# Fitting a minibinder to a TetR family regulator

An arginine, long and positively charged, stands at the edge of a small hydrophobic patch on our target, a TetR family transcriptional regulator from Cryptosporangium aurantiacum. The binder has 64 residues and three helices. Every structure and binding outcome here comes from computation, and none has been measured.

The target sequence: MTTAEAIYEAGRRLFLRDGYATTTVRAIAAEAGINPALVIRHYGSKEALFLATMTPTNGFTPILEGPLESLGEALVEFVINTAGTPGSDTFQALIMAADRPDVRERILSASREFFEQGLAERLSGDDRELRARLVSAQVSGLMLSYWVLKDPVLTRSDRRRMVALAGRALQRLITP

The starting binder: SLSKKEYKKAKKEFKKLYKFIKSKVSSVEEEDMEDLFESFLDEYKNNKDESAEDILKKFMKPLG

Here is the predicted structure of the unmutated complex.
């Protein structure tokens, strides 16, 4: 394992466990067993390391390439299935640091690329770009409530019922 | 713990490290440098038989 790889893995572990603000350069260095100056030398900053380790996955891409007529339910199913995985943990870490402009831009860029290119191009009818954006907003709201806030009404709800209700709401935007 | 004199010497040597990093990294975060300085101070405190210059060499050596 190279020094850069050791720093990456230490940063990733600590950022996922403790969040951006609580994790320090000295803690990352101690975890990696290296000189703290190397963290800055290799990555430029704690924030740069955070952004390198907290990359949003393209997990939605295969979902958005699936059948349009059932996409609403597929999106909700993906959100439920992704809870408690590195994907949802990465999203939580990013959201909790979104007061920082580069982190916020990372979140916005991922959302835009995901929905502007994947969904809007597949929609037909009026207001395609706006409808894709509203789907993104609603899915993001569900991700916040389900993954980050862990709302017990949602997380303890009947899975089939939640997929049907939330999926139907999304589907009205996808195939009105 | 460090005397006032030792702290001032540590700060003086740390400025050399700070300048080196700033020359190699286009954007330096103040929060990161404060954290790095605390690491420098801890190393100095824990190695009473070493000078601040010796501590600087430890930090500089892996940076090439």
């Amino acid at each position: 394992m190279t020094t850069a790889e050791a720093i990456y893995e230490a940063g990733r572990r600590l950022f996922l466990r403790d969040g951006y603000a609580t994790t320090t350069v000295r803690a990352i260095a101690a975890e990696a067993g290296i000189n703290p100056a190397l963290v800055i030398r290799h990555y430029g900053s704690k924030e740069a390391l955070f952004l390198a380790t907290m990359t949003p996955t393209n997990g939605f891409t295969p979902i958005l390439e699936g059948p349009l007529e059932s996409l609403g339910e597929a999106l909700v199913e993906f959100v439920i299935n992704t809870a408690g995985t590195p994907g949802s943990d990465t999203f939580q870490a990013l959201i909790m640091a979104a007061d920082r402009p580069d982190v916020r831009e990372r979140i916005l860029s991922a959302s835009r690329e995901f929905f502007e290119q994947g969904l809007a191009e597949r929609l037909s009818g009026d207001d395609r770009e706006l409808r894709a954006r509203l789907v993104s907003a609603q899915v993001s709201g569900l991700m916040l409530s389900y993954w980050v806030l862990k709302d017990p009404v949602l997380t303890r709800s009947d899975r089939r019922r939640m997929v049907a209700l939330a999926g139907r709401a999304l589907q009205r935007l996808i195939t009105p | 713990s460090l005397s006032k004199k030792e702290y001032k010497k540590a700060k003086k040597e740390f400025k050399k490290l700070y300048k080196f990093i700033k020359s190699k990294v286009s954007s330096v975060e103040e929060e990161d440098m404060e954290d790095l300085f605390e690491s420098f101070l801890d190393e100095y405190k824990n190695n009473k038989d070493e000078s601040a210059e010796d501590i600087l060499k430890k930090f500089m050596k892996p940076l090439g």

That arginine is the target's Arg26, and the patch includes its Pro36, Ala37, Leu38 and Ile40. Each design is made from, and compared with, the best so far, called the incumbent.

## The first and third helices

The binder's Ile21, in the first helix, only grazes the target's Ala37 and Ile40. What verdict would you give Ile21→Pro? Very unfavourable: predicted binding falls sharply, and the model cannot place the binder reliably. Proline lacks the backbone NH that a helix uses for hydrogen bonding, so the damage is probably to the binder's fold.

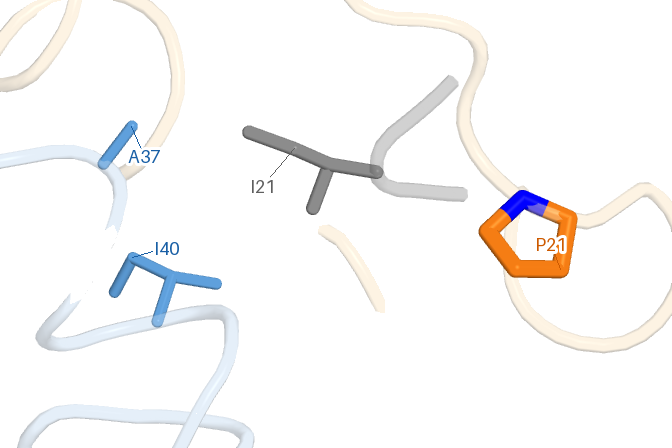
Ile21→Pro overlaid on the earlier pose near target Ala37 and Ile40, with the old side chain gray, the new one orange and target residues blue. Dashes in these pictures mark polar contacts in a single prediction; the text follows the consensus of the predictions, so the two can differ.

In the third helix, the binder's Pro62 rests on the target's Asn35 and Leu38. Is Pro62→Tyr an improvement? Yes, it is predicted to bind better and becomes the incumbent. Tyrosine keeps both contacts, and its backbone forms a hydrogen bond with the target's Arg41. Elsewhere, the binder's Val25 and Val28 settle onto target Ile40 as a few other contacts lapse. A larger side chain and a freer backbone may both help.

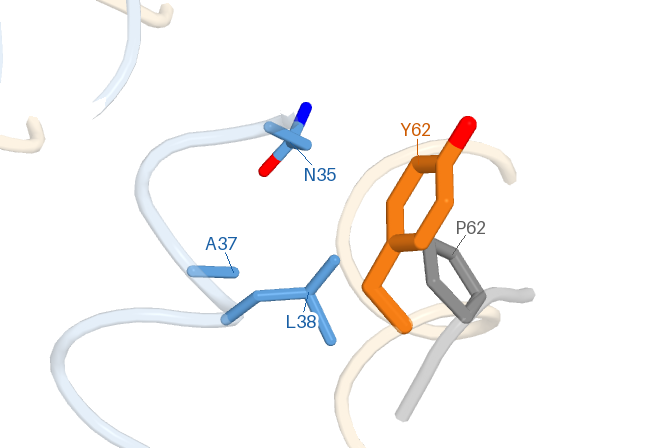
Pro62→Tyr beside target Asn35, Ala37 and Leu38.

Does Tyr62→Leu, at that same spot over the target's Asn35 and Leu38, sacrifice binding strength? No, predicted strength is preserved, though without a gain tyrosine stays. Leucine keeps the packing and the backbone bond, and also reaches target Ala37. The position apparently needs no aromatic ring.

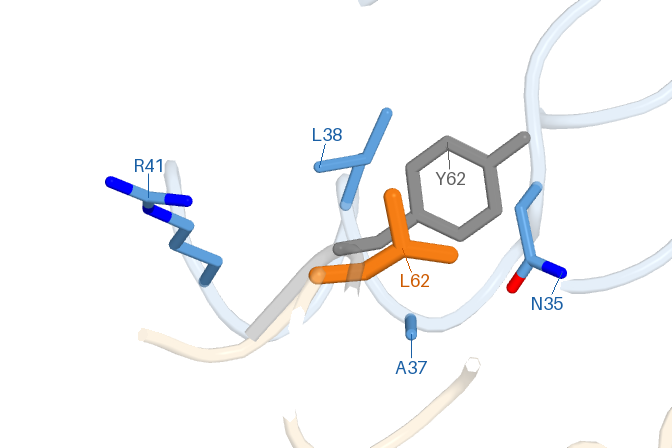
Tyr62→Leu with target Asn35, Ala37, Leu38 and Arg41.

## The second helix and the loops around it

The binder's Ser27 hydrogen-bonds to the backbone of target Gly44, its Asp35 to the backbone of target Val25 and Arg26, and its Ser39 lies against target Arg26 and Pro36. How would you judge Ser27→Thr + Asp35→Ile + Ser39→Tyr? Unfavourable: predicted binding goes down. The pose shifts, with Thr27 bonding to target Ser45, Ile35 spreading toward target Pro36 and Ala37, and Tyr39 meeting that same alanine. Isoleucine cannot make the aspartate's hydrogen bonds, a plausible cost, though the three replacements cannot be separated.

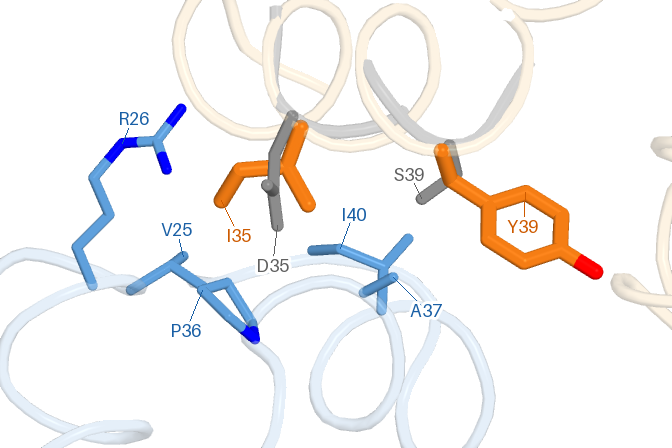
Asp35→Ile and Ser39→Tyr near target Val25, Arg26, Pro36, Ala37 and Ile40, with the old binder overlaid on the new pose.

The binder's Glu50 sits in a loop with no lasting target contact. Does Glu50→Asp improve on the incumbent? No, it is computed to be on par and is not kept. Aspartate carries the same charge and likewise stays clear of the target.

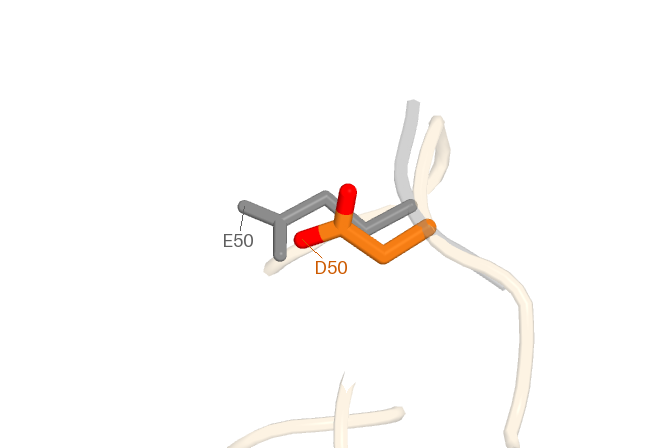
Glu50→Asp, with no target residue near enough to draw.

The binder's Asp32 leans on the target's Ile40 and Ser45 and hydrogen-bonds to the backbone of its Lys46. Does Asp32→Thr cost binding strength? Yes, a great deal in the prediction. Threonine makes the same contacts, so these alone do not explain the drop, although the binder's Val25 and Val28 leave target Ile40. Losing a negative charge near the lysine may matter, as may threonine's poorer fit to a helix.

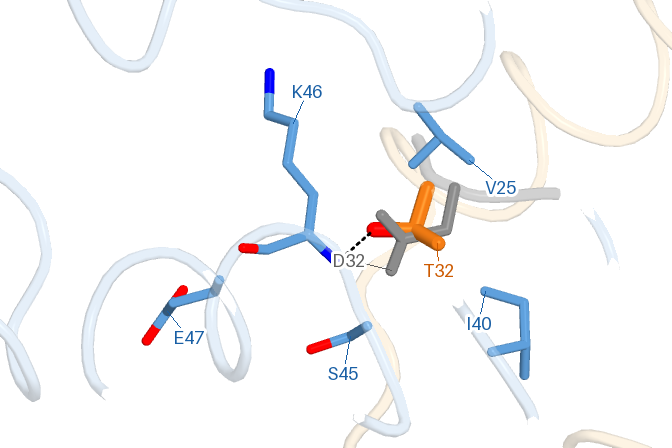
Asp32→Thr among target Val25, Ile40, Ser45, Lys46 and Glu47.

What is your verdict on Asp35→Tyr + Phe59→Leu, where the binder's aspartate holds the backbone of target Val25 and Arg26 and its phenylalanine touches target Asn35? Strongly unfavourable: predicted binding collapses, leaving no trustworthy pose. A bulky ring is probably a poor substitute for a compact hydrogen-bond acceptor, but the leucine could also contribute.

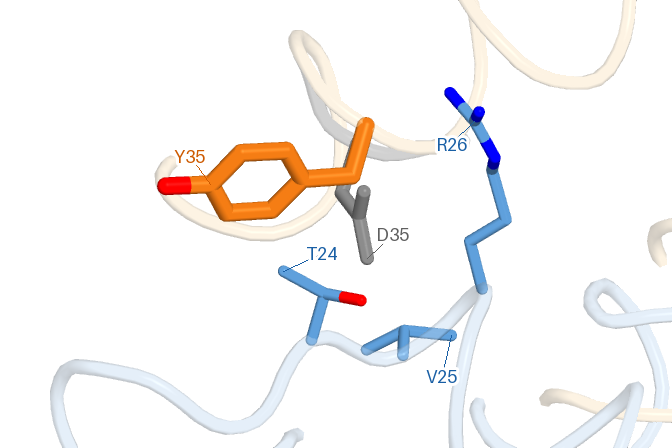
Asp35→Tyr overlaid on the earlier pose by target Thr24, Val25 and Arg26.

The binder's Val28 presses on the target's Ile40 and shares a backbone hydrogen bond with its Gly44. Is Val28→Asn an improvement? No, it is a large predicted step backward, with no dependable placement. Asparagine is similar in size but polar, which suggests that this spot beside the isoleucine wants a hydrophobic partner.

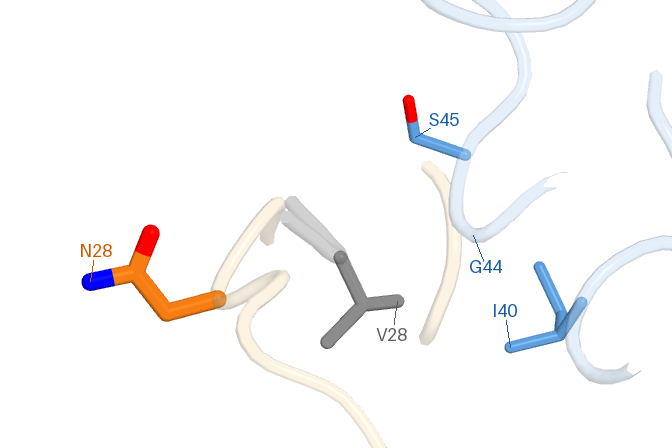
Val28→Asn overlaid on the earlier pose near target Ile40, Gly44 and Ser45.

The binder's Asp32 meets target Ile40, Ser45 and Lys46, its Glu38 brushes target Arg26, and its Phe59 touches target Asn35. Does Asp32→Pro + Glu38→Lys + Phe59→Trp sacrifice strength? Yes, the predicted loss is severe, and the pose becomes uncertain. Proline may disrupt the second helix, and lysine brings a positive charge toward an arginine. The tryptophan's own effect cannot be read here.

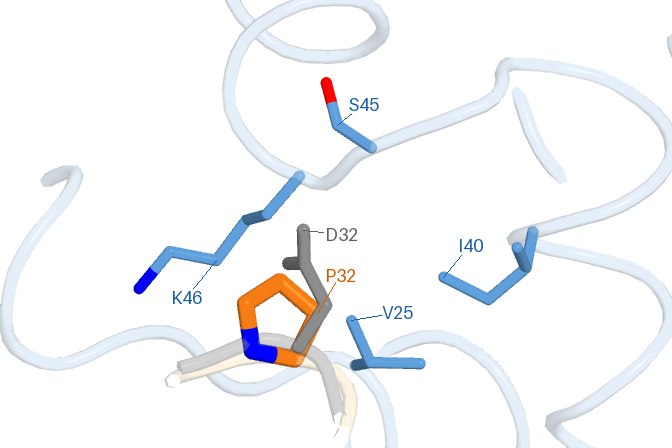
Asp32→Pro near target Val25, Ile40, Ser45 and Lys46.

How would you rate Val28→Ser + Glu31→Gln + Glu38→Leu? These binder residues respectively cover target Ile40, form a salt bridge with target Lys46 and skim target Arg26. The prediction is very unfavourable, and no convincing complex emerges. Position 28 again turns polar while two acids vanish from beside positive charges, and either change could be responsible.

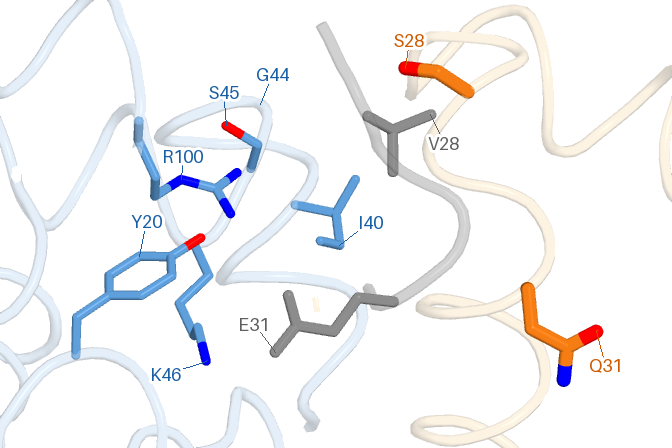
Val28→Ser and Glu31→Gln overlaid on the earlier pose near target Ile40, Gly44, Lys46 and Arg100.

The binder's Glu29 pairs with target Arg100 but also lies near the like-charged target Glu47, while its Asp32 bonds to the backbone of target Lys46. Does Glu29→Gln + Asp32→Gln beat the incumbent? No, predicted binding is far weaker and the placement unreliable. Any relief from repulsion seems outweighed by removing two acids near basic residues.

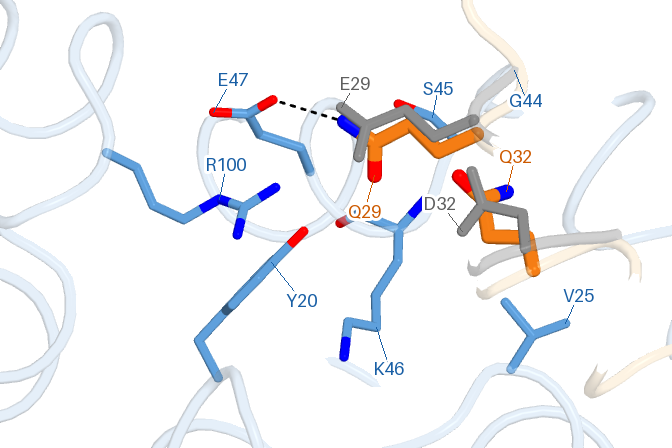
Glu29→Gln and Asp32→Gln near target Ser45, Lys46, Glu47 and Arg100.

## Around the target's Asn35, Ile40 and Gly44

The binder's Ile21 just reaches target Ile40, and its Phe59 lies on target Asn35. Does Ile21→Met + Phe59→Tyr give up binding strength? Yes, predicted strength declines. Methionine sits more fully on Ile40 and tyrosine keeps the Asn35 contact, but the binder's Val28 loses its packing and its Asp35 loses a bond to the target's Arg26 backbone. Those indirect changes may explain the decline.

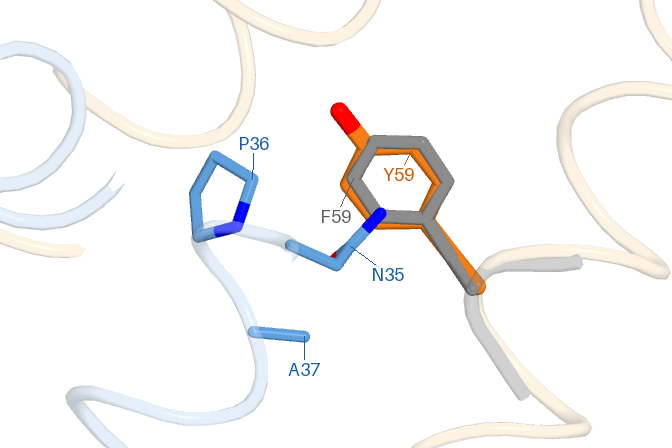
Phe59→Tyr beside target Asn35, Pro36 and Ala37.

What verdict suits Val25→His + Phe59→Trp, given that the binder's valine touches target Ile40 and Gly44 and its phenylalanine target Asn35? Favourable: predicted binding goes up, and this becomes the incumbent. Histidine extends to target Arg41, while tryptophan spans target Asn35, Pro36 and Ala37. Broader coverage is a likely reason, although neither replacement can claim the gain alone.

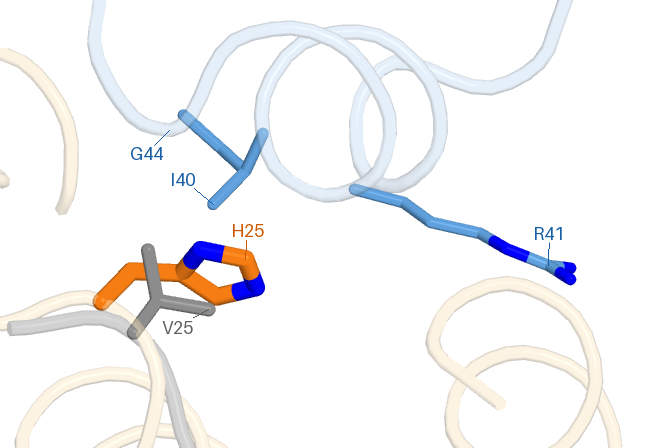
Val25→His against target Ile40, Arg41 and Gly44.

Three small binder residues make only glancing contact: Ser27 with target Gly44 and Ser45, Ser39 with target Arg26 and Pro36, and Gly64 with target Arg41. Is Ser27→Gln + Ser39→Gly + Gly64→Asp an improvement? Yes, it is predicted to bind better, and all three carry forward. Gln27 lies along Gly44 and Ser45 and bonds to the glycine's backbone, Asp64 bonds to Arg41 through its own backbone, and Gly39 remains marginal. The binder's Val28 also nestles against target Ile40 and Ser45. The gain may be spread over several such adjustments.

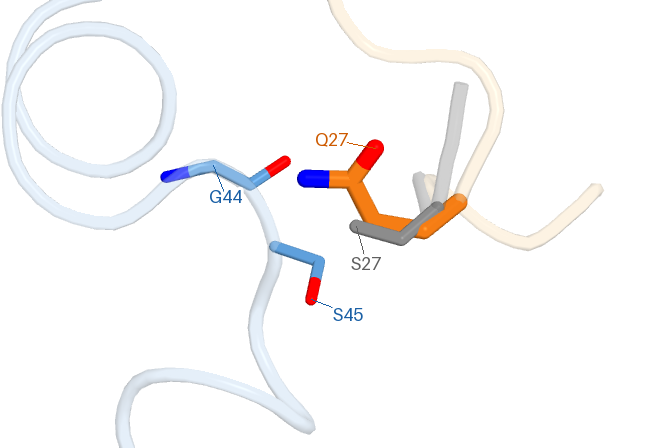
Ser27→Gln beside target Gly44 and Ser45.

Does Gln27→Asn, shortening the binder side chain that bonds to target Gly44, sacrifice strength? No, computed strength holds about level, and glutamine stays. Asparagine loses the bond and only brushes target Ser45, so that bond seems dispensable.

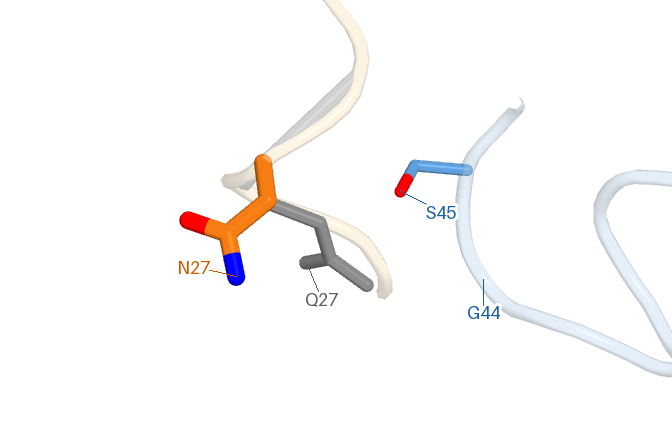
Gln27→Asn near target Gly44 and Ser45.

What do you make of Asp64→Gln, at the binder's tip where the backbone bonds to target Arg41? Neutral: predicted binding is flat, so aspartate remains. Glutamine keeps the backbone bond, suggesting that the charge adds little.

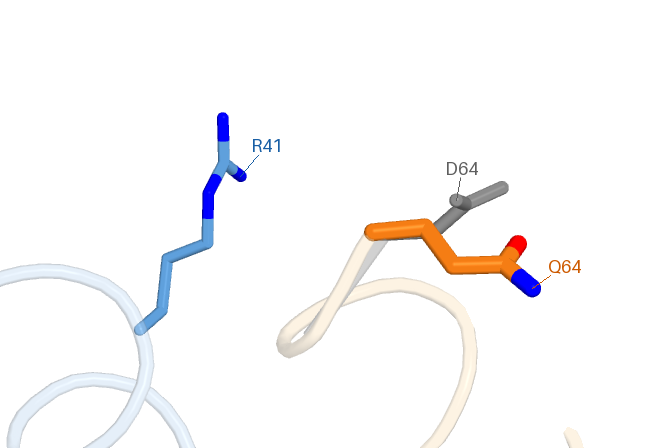
Asp64→Gln beside target Arg41.

The binder's Val28 fits against target Ile40 and Ser45, and its Glu43 hydrogen-bonds to target Asn35. Is Val28→Tyr + Glu43→His better than the incumbent? No, the model sees a large step backward. Tyrosine only skims target Gly44, histidine hardly reaches Asn35, and the binder's Gln27 loses its hydrogen bond. The ring may be too big for valine's niche, though the histidine could share the blame.

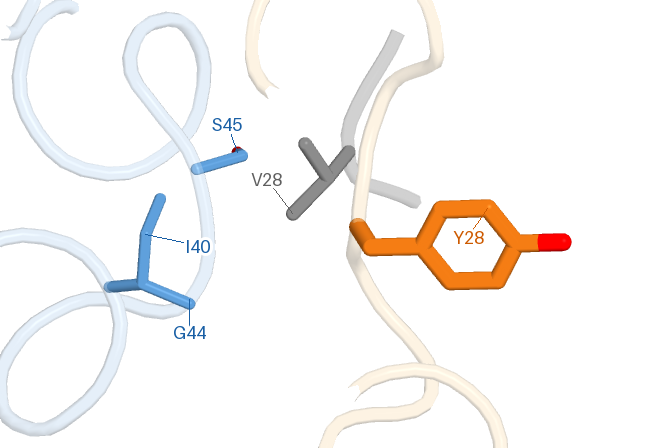
Val28→Tyr near target Ile40, Gly44 and Ser45.

## The target's two arginines, Arg26 and Arg41

The binder's Asp35 now forms a salt bridge with target Arg26, alongside its bonds to the backbone of target Val25 and Arg26. Does Asp35→Tyr on its own sacrifice strength? Yes, predicted binding drops steeply and no credible pose remains. Aspartate probably serves twice here, accepting hydrogen bonds from backbone NH groups and countering the arginine's charge, and tyrosine offers neither the shape nor the charge.

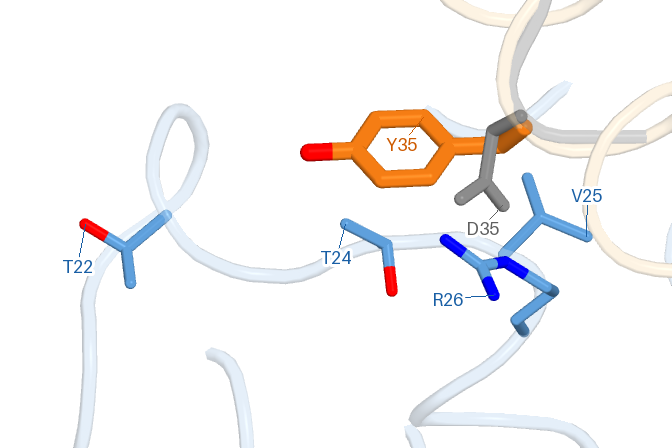
Asp35→Tyr overlaid on the earlier pose by target Thr22, Thr24, Val25 and Arg26.

The binder's His25, Val28 and Leu63 all touch target Ile40, and respectively its Gly44, Ser45 and Ala37. What verdict would you give His25→Leu + Val28→Leu + Leu63→Tyr? Very unfavourable: predicted binding goes far down. Tyr63 gains contact with target Arg41 and a bond to the Ala37 backbone, but Leu25 makes only faint contact and Leu28 loses Ser45. Shape may matter as much as hydrophobicity around Ile40, though no single cause is isolated.

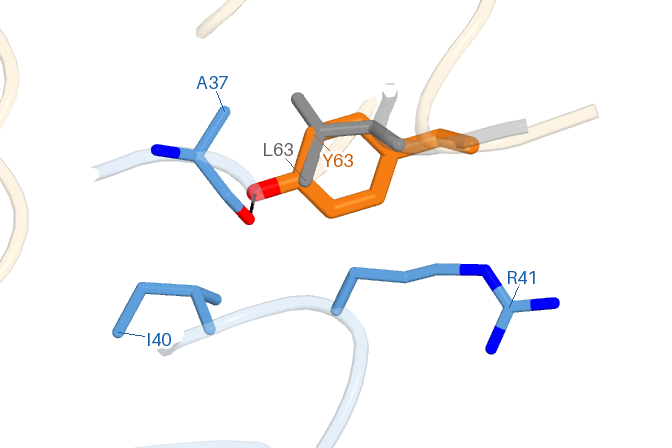
Leu63→Tyr beside target Ala37, Ile40 and Arg41.

## What this target wants

The best design carries Val25→His + Ser27→Gln + Ser39→Gly + Phe59→Trp + Pro62→Tyr + Gly64→Asp. It has a confidently modelled interface and is predicted to bind far better than the starting binder.

Its sequence: SLSKKEYKKAKKEFKKLYKFIKSKHSQVEEEDMEDLFEGFLDEYKNNKDESAEDILKKWMKYLD

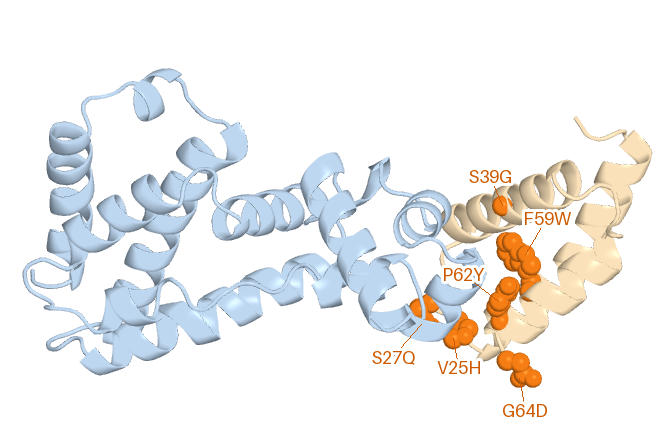
The final complex, with the target pale blue, the binder pale orange and side chains that differ from the start as orange spheres.

The predictions favor acids facing the target's basic residues. The clearest cases are the binder's Asp35, at the backbone of target Val25 and Arg26, and its Asp32, beside target Lys46. The binder's Asp42 and Glu29 add salt bridges to target Arg26 and Arg100, though neither is tested alone.

They also favor close-fitting cover for the hydrophobic patch. The binder's compact Val28 joins its His25, Leu36 and Leu63 around target Ile40, and every design that replaces that valine fares far worse. Larger side chains suit the stretch from target Asn35 to Leu38: tyrosine or leucine at binder position 62, and tryptophan at 59, at least when paired with His25. Binder positions 27, 50 and 64 tolerate the modest changes tried there.

What the predictions discourage is proline within the binder's first two helices, a polar or oversized side chain at its position 28, and the loss of either aspartate at 32 or 35.